Shaping a nanobody against a transglycosylase

The target is a transglycosylase, or possibly one domain of it. The binding site spreads over helices and neighbouring strands and loops, mixing nonpolar side chains with charged ones. The binder is a nanobody, with three variable loops, CDR1 to CDR3, on a supporting framework.

Target sequence: MKVTCKEGCNKEFTISRLKAKRLRDGIEKNYFTCPYCSKEYVSYYTDAAIRKEQKRLLNIEKKHEQTRKLELKEQYKRKYKMVFADIVKASDDLKARIESHANR

Starting nanobody: EVQLVESGGGLVQAGGSLRLSCAASGFENRIRTMYWYRQAPGKEREWVAAINQLGFSPYADSVKGRFTISRDNSKNTVYLQMNSLKPEDTAVYYCNVGHEFWPPLFNMYWGQGTQVTVSS

Co-folded model of the target and the binder:
């Protein structure tokens, strides 16, 4: 994936994956860096609870694909939607706390 | 080369409808989940809806029953059908994408957005 370092040197570079860095309290930063100017671009943060719920989402998708019973498929769809919304809220709250703290 | 292009915004009266579109390019089949966010004046950008590659489409509580997200995987395009619009839906609407089912890349992949204005 080609990107431009818009907040740094404006050079183009390729990223193939995000880097993960463990911070304190089990928080993980998922980011990439410009290879030319080292500008860091944070994509998202997780904690242990969020990571567990992300695995739960993957499992719900697998169970939905594996079952042929329409009632169970619909139950998995509803569960996915609830868990997804909770993860989004938790992730947004975590990011706000981390970045607010860094700004003092 | 990575681009997100939102379109379909405009001025409508309360109770009206709009259909937003977003084309995503430069992701080379890495898109699993597509998103709509919005940002009203003086507020933080907030999540509105998502749709994964299986068509599972969660919504924020404020838009459930009024908005419908959809995607065309052959075009890497996401749509937002907005019905029963309210003045509080006034915002710049942004699409985004995740290369996994988890939240979009930060800041670098936001498009210009498309303005939606709902008059009372």
């Amino acid at each position: 994936m080609k990107v431009t370092c818009k907040e740094g040197c404006n050079k183009e570079f390729t990223i193939s994956r995000l880097k993960a860095k463990r911070l304190r309290d089990g928080i993980e930063k998922n980011y990439f860096t410009c290879p030319y100017c080292s500008k860091e671009y944070v994509s998202y943060y997780t904690d242990a609870a969020i990571r567990k719920e992300q695995k739960r989402l993957l499992n719900i998708e697998k169970k939905h694909e594996q079952t042929r019973k329409l009632e169970l498929k619909e139950q998995y769809k509803r569960k996915y939607k609830m868990v997804f919304a909770d993860i989004v809220k938790a992730s947004d709250d975590l990011k706000a706390r981390i970045e607010s703290h860094a700004n003092r | 080369e990575v681009q997100l292009v939102e379109s379909g915004g405009g001025l409508v009266q309360a109770g009206g409808s709009l259909r937003l579109s977003c084309a995503a390019s430069g992701f080379e089949n890495r898109i699993r989940t597509m998103y709509w966010y919005r940002q009203a004046p003086g507020k933080e950008r907030e999540w509105v809806a998502a749709i994964n590659q299986l068509g599972f489409s969660p919504y924020a509580d404020s838009v459930k029953g009024r908005f419908t997200i959809s995607r065309d995987n052959s075009k890497n395009t996401v749509y937002l059908q907005m019905n029963s619009l309210k003045p509080e839906d006034t915002a710049v609407y942004y699409c985004n994408v995740g290369h996994e089912f988890w939240p979009p890349l930060f800041n670098m992949y936001w498009g210009q957005g498309t303005q939606v204005t709902v008059s009372s």

All structures and binding outcomes here are predictions from a computer model, not measurements. Numbering runs sequentially along each chain, rather than by an antibody scheme.

At the start, the binder's CDR2 lies against the target's helices around E61, Y80 and F84, while CDR3 reaches from the helices to the strands. This design is the current lead until a variant is predicted to bind better, and each trial is built on and compared with the current lead.

What does S to Q at position 57 do? Result: Predicted binding is essentially unchanged, and the current lead stays. Either side chain only grazes target K81 from CDR2. Elsewhere, binder L105 gains contact with target M1, and binder E1 meets target K2 but also nears the like-charged E12.

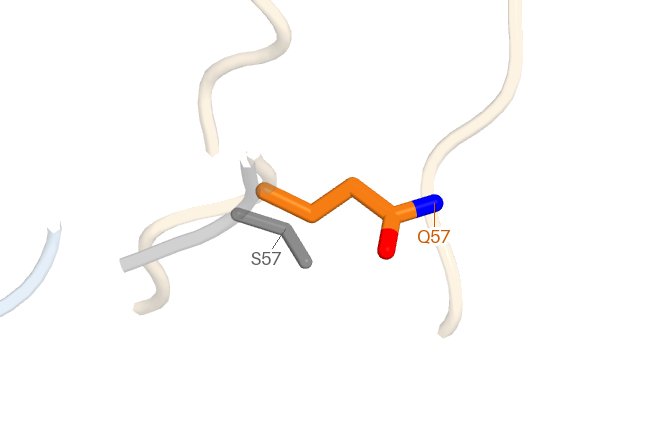
S to Q at position 57, with no target residue close enough to draw; in close-ups, old side chains are gray, new ones orange and target residues blue. Each close-up shows one of several predicted models, with close polar atoms joined by dashes; the description keeps to bonds found in a majority of the models.

How about F to H at position 56? Result: The replacement is predicted to impair binding severely. Binder F56 rests against target H64, K77 and Y80, and with histidine the model cannot place the nanobody reliably. Histidine keeps a ring but is more polar, suggesting that this patch needs a hydrophobic partner.

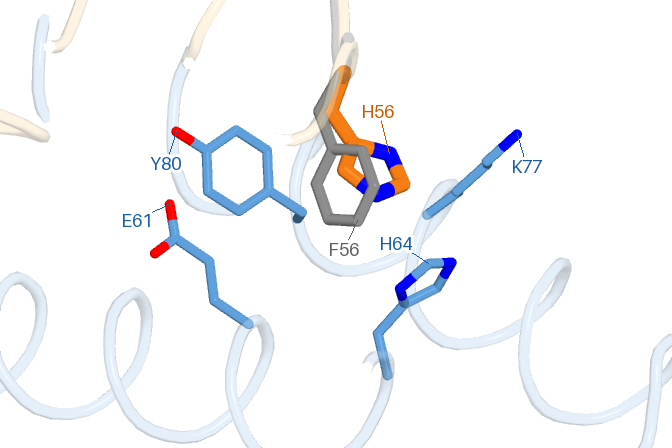
F to H at position 56, overlaid on the earlier pose, with target E61, H64, K77 and Y80.

What follows from N to I at position 52 with N to L at position 107? Result: By the model, this variant is far less likely to bind, and its placement is uncertain. Binder N52 hydrogen-bonds to target E61 and Y80, which isoleucine's side chain cannot do. N107 in CDR3 has no consistent contact, so position 52 is the likelier cause, though the pair cannot be separated.

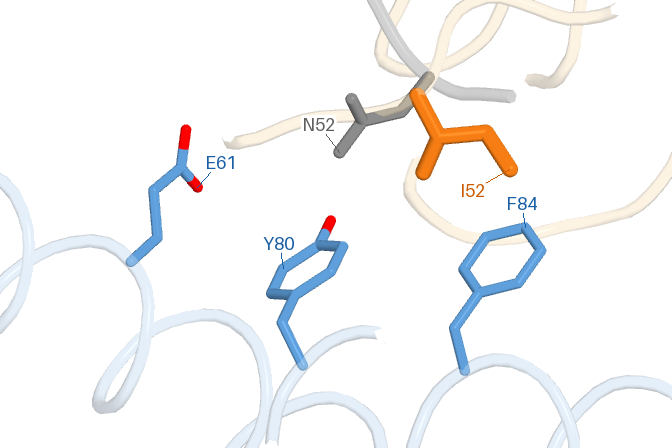
N to I at position 52, with target E61, Y80 and F84.

What happens with P to Y at position 58? Result: Predicted binding falls sharply. Binder P58 nestles against target Y80, K81 and F84, whereas tyrosine gives no dependable arrangement. The large ring may not fit, and the backbone also loses proline's restraint.

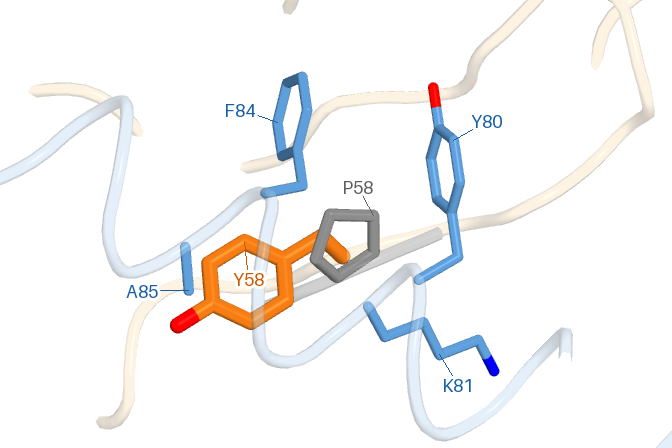
P to Y at position 58, with target Y80, K81, F84 and A85.

And P to L at position 58? Result: Leucine, too, is predicted to impair binding greatly, leaving the complex ill-defined. Since it is nonpolar, hydrophobicity alone seems insufficient beside target Y80 and F84. Proline's compact, rigid shape probably matters.

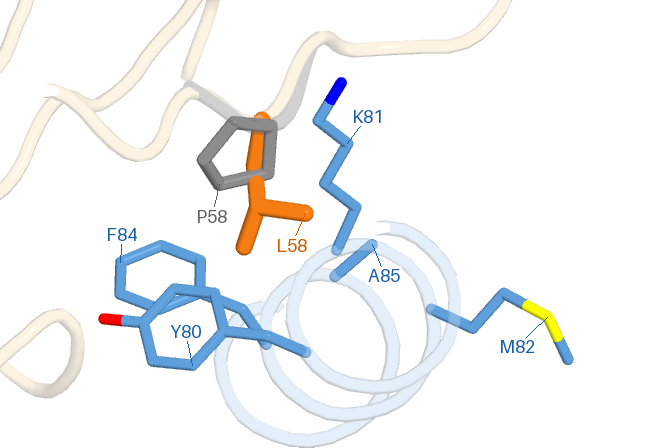
P to L at position 58, overlaid on the earlier pose, with target Y80, K81, F84 and A85.

What about G to S at position 26, P to I at position 58, F to Y at position 106 and N to V at position 107? Result: The set is predicted to impair binding, with no trustworthy pose. Of the replaced binder residues, only P58 has steady target contacts. Its loss is the natural suspect, although the drop is smaller than with tyrosine or leucine alone.

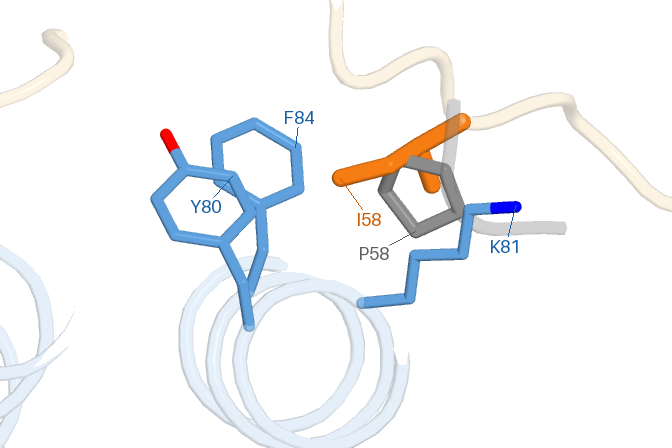
P to I at position 58, with target Y80, K81 and F84.

How does F to Q at position 56 fare? Result: The model finds binding much less likely and settles on no clear pose. Like histidine, glutamine puts polar atoms where phenylalanine covers target H64, Y80 and K77, whose long side chain is partly hydrocarbon. Losing that nonpolar cover could explain both results.

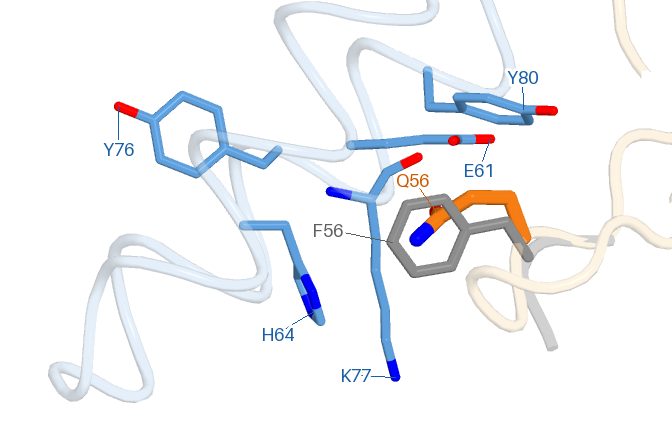
Target H64, K77 and Y80 around F to Q at position 56, overlaid on the earlier pose.

What comes of Y to R at position 35 with L to V at position 105? Result: Together they are predicted to impair binding badly, and the pose becomes unreliable. Binder Y35 in CDR1 leans on target F84, and L105 in CDR3 on target L18. Adding charge at the first and shortening the second could each disturb nonpolar packing.

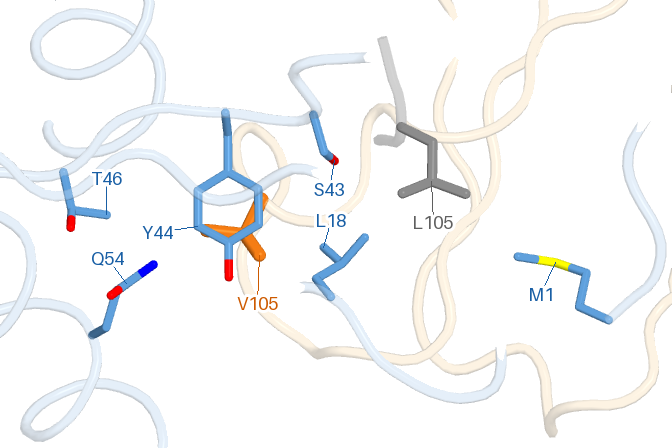
L to V at position 105, overlaid on the earlier pose, with target L18, S43 and Y44.

What if P to R at position 58 accompanies F to L at position 101? Result: Binding is far less likely by the model, which finds no convincing placement. Arginine brings bulk and positive charge near target K81, while leucine removes the CDR3 ring lying on target Q54, L57 and L58. Losing binder P58 might suffice, so this says little about position 101.

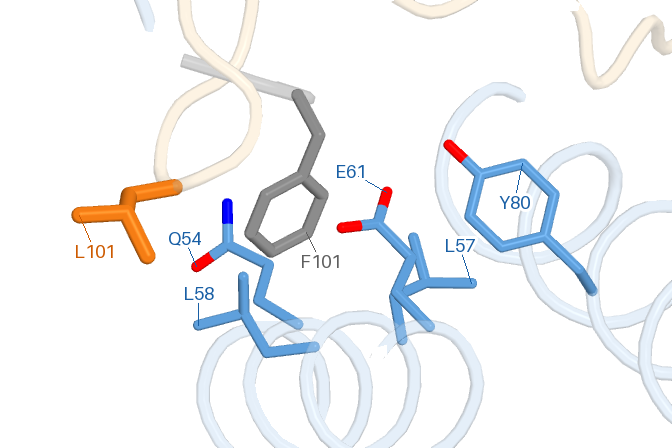
F to L at position 101, overlaid on the earlier pose, with target Q54, L57 and L58.

What is the effect of P to Q at position 104? Result: It is predicted to impair binding. Binder P104 only brushes target S43, while glutamine packs against Y44, so the contacts do not explain the decline. Proline may help hold CDR3 in shape.

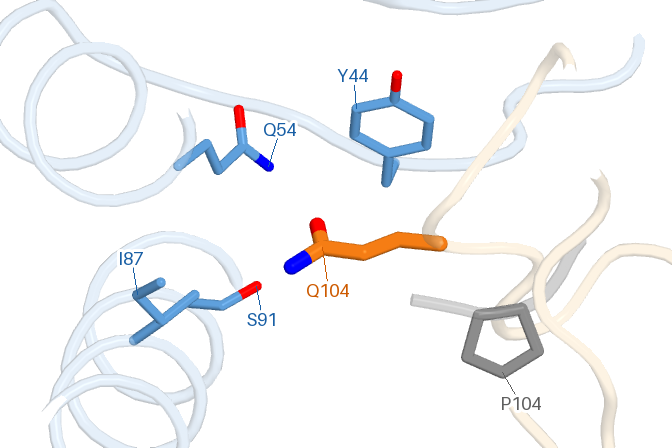
P to Q at position 104, with target Y44, Q54, I87 and S91.

How about N to P at position 52, F to S at position 106, M to R at position 108 and Y to G at position 109? Result: This combination is less likely to bind, by the model, and the nanobody shifts. Binder P52 touches target Y80 and F84 but lacks asparagine's hydrogen bonds. R108 and G109 give up packing on target V3, F32, Y41 and M1, and binder R32 loses its salt bridge to E61. New hydrogen bonds, from binder S106 to target K95 and binder Y37 to target D92, apparently do not compensate.

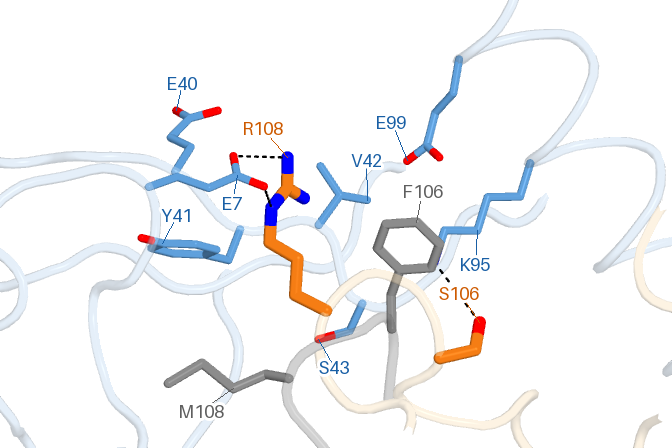
M to R at position 108 and F to S at position 106, with target Y41, S43 and K95.

What do S to T at position 57 and P to Y at position 58 do together? Result: Predicted binding drops steeply, without a credible pose. Binder S57 hardly meets the target, and tyrosine alone already causes a large predicted loss. Threonine offers no evident rescue of the packing on target Y80, K81 and F84.

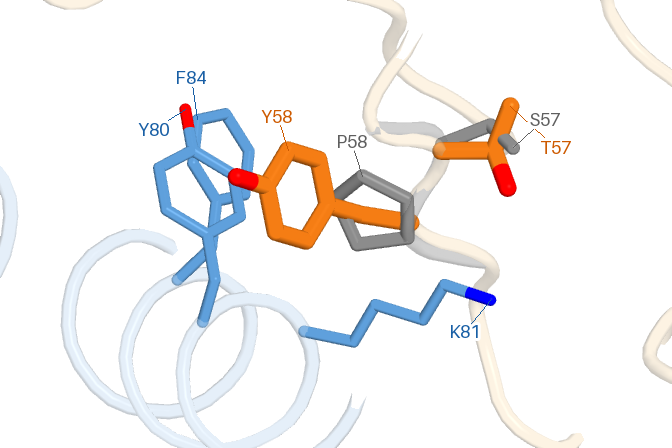
S to T at position 57 and P to Y at position 58, overlaid on the earlier pose, with target Y80, K81 and F84.

What happens with P to N at position 103? Result: This replacement is predicted to improve binding, and the variant becomes the current lead. Proline only skims target Y44, whereas asparagine hydrogen-bonds to it, a plausible source of the gain. The pose also shifts: binder F101 leaves target L57, and binder M108 leaves F32.

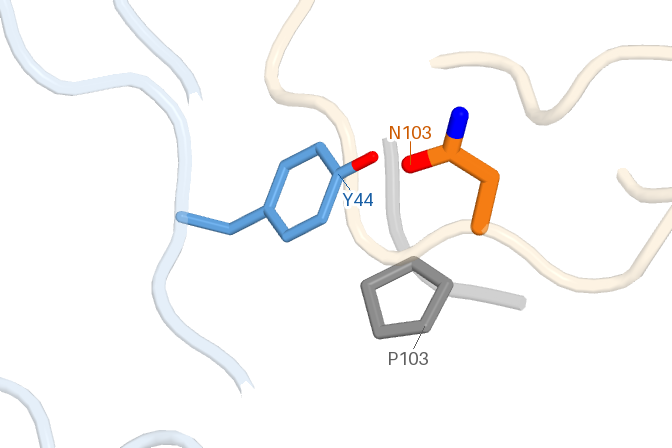
P to N at position 103 beside target Y44, with the old binder overlaid on the new pose.

What about T to F at position 33, N to H at position 52, P to L at position 58 and F to W at position 101? Result: The model makes binding much less likely and leaves the pose unresolved. Binder T33 in CDR1 has no regular contact, but the other replacements enlarge residues facing target E61, Y80 and L58. Crowding is possible, though leucine at position 58 could account for the result by itself.

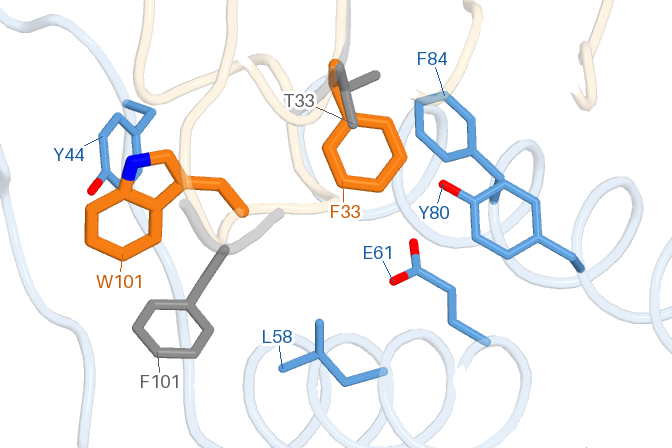
T to F at position 33 and F to W at position 101, overlaid on the earlier pose, with target L58, E61, Y80 and F84.

How does L to V at position 54 fare? Result: It is predicted to impair binding heavily, with no reliable placement. Binder L54 in CDR2 lies along target E61 and E65, whose side chains have nonpolar stems. Valine may be too short to reach them, or its branching near the backbone may strain the loop.

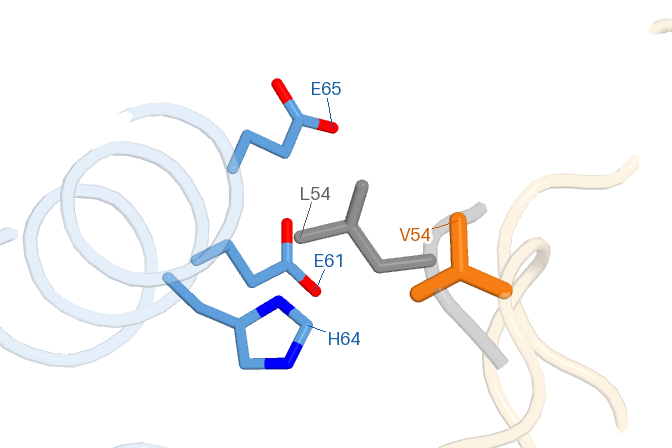
L to V at position 54, with target E61, H64 and E65.

What follows from F to I at position 56, F to P at position 101, L to F at position 105 and M to P at position 108? Result: The variant is more likely to bind, by the model, and takes over as the current lead. Binder I56 keeps target H64, K77 and Y80 and adds K81, suggesting that an aromatic ring is optional there. P108 packs against target I15, L18 and F32, where methionine has lost steady contact. Position 105 trades target Y44 for V88, and P101 loosens the contact with L58. Broader nonpolar packing may explain the gain, but no single replacement can be credited.

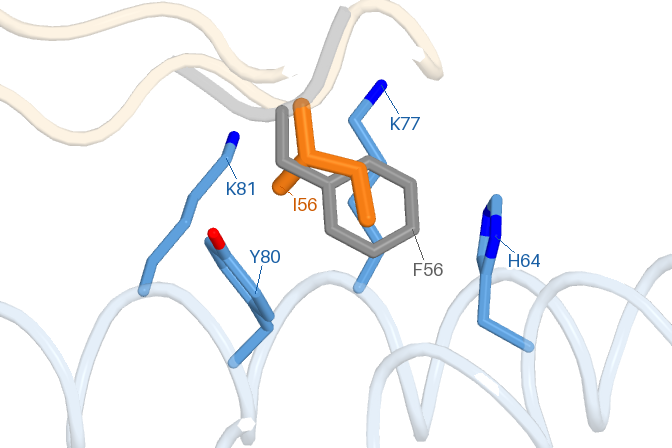
F to I at position 56, with target H64, K77, Y80 and K81.

What comes of T to S at position 33, I to S at position 56, P to L at position 58 and P to N at position 101? Result: Predicted binding suffers a large loss, and the pose is uncertain. Binder T33 and P101 offer little direct contact, but I56 and P58 both cover target Y80 and K81. A polar residue at 56 and leucine at 58 each echo earlier predicted losses.

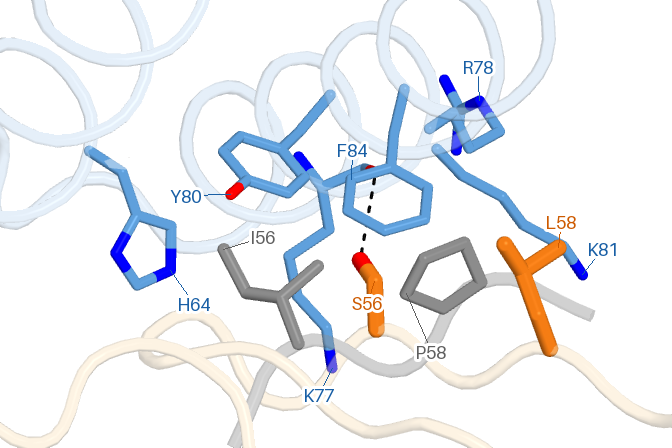
I to S at position 56 and P to L at position 58, with target H64, K77, Y80, K81 and F84.

And S to V at position 57? Result: Valine is predicted to impair binding. Like serine it only grazes target K81, but binder Q53 loses a hydrogen bond to target E61. Since glutamine at 57 is tolerated in the starting design, valine's branching may indirectly disturb CDR2.

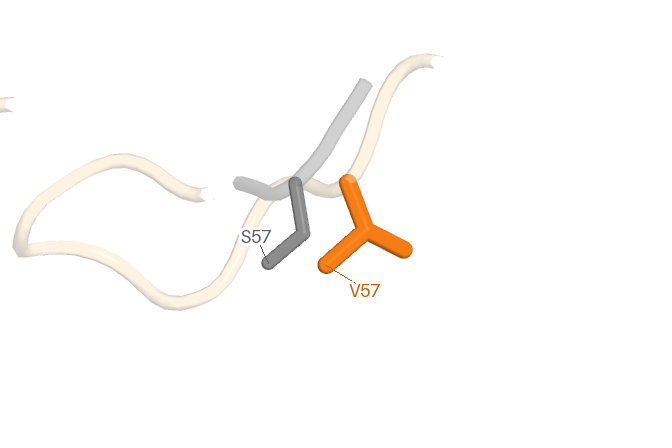
S to V at position 57, with no target residue close enough to draw.

What do Q to S at position 53 and F to P at position 106 do? Result: The pair is predicted to improve binding and is carried forward. Serine gives up the hydrogen bond to target E61, so that bond seems dispensable, and proline loses faint contacts with S43 and Y44. Elsewhere, binder L54 gains target H64, and binder P104 gains L57 and I87. The loops may seat better, though neither replacement is tested alone.

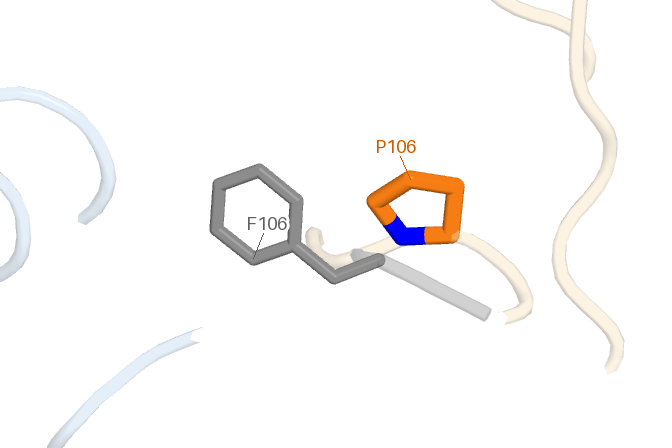
F to P at position 106, with the old binder overlaid on the new pose and no target residue close enough to draw.

This variant is the best overall, predicted to bind far better than the start, with a confidently modelled interface. It carries S53, I56, P101, N103, F105, P106 and P108.

Final nanobody: EVQLVESGGGLVQAGGSLRLSCAASGFENRIRTMYWYRQAPGKEREWVAAINSLGISPYADSVKGRFTISRDNSKNTVYLQMNSLKPEDTAVYYCNVGHEPWNPFPNPYWGQGTQVTVSS

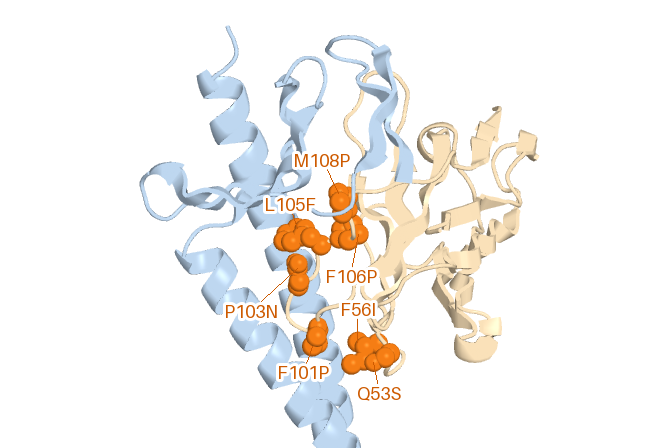
The final complex, with the target pale blue, the binder pale orange and side chains that differ from the start as orange spheres.

The predictions favor close nonpolar packing on the target's helices. In CDR2, that means leucine at 54 against target E61, H64 and E65, a hydrophobic residue such as isoleucine or phenylalanine at 56 against H64, K77 and Y80, and proline at 58 against K81 and F84. Binder N52 stays beside target Y80, while framework W47 and A50 help cover F84.

In CDR3, the predictions favor asparagine at 103, hydrogen-bonded to target Y44, within a proline-rich loop. Binder P101, W102, P104 and F105 together cover target Q54, L57, L58 and I87, while P108 and Y109 reach the patch formed by M1, I15, L18 and F32. Several of these residues arrive together, so their individual worth is uncertain.

The model argues against polar residues at binder position 56, valine at 54 or 57, glutamine at 104, and every tested substitute for P58. Overall, it favors loops that fit this surface snugly, and an added contact is not always a predicted gain.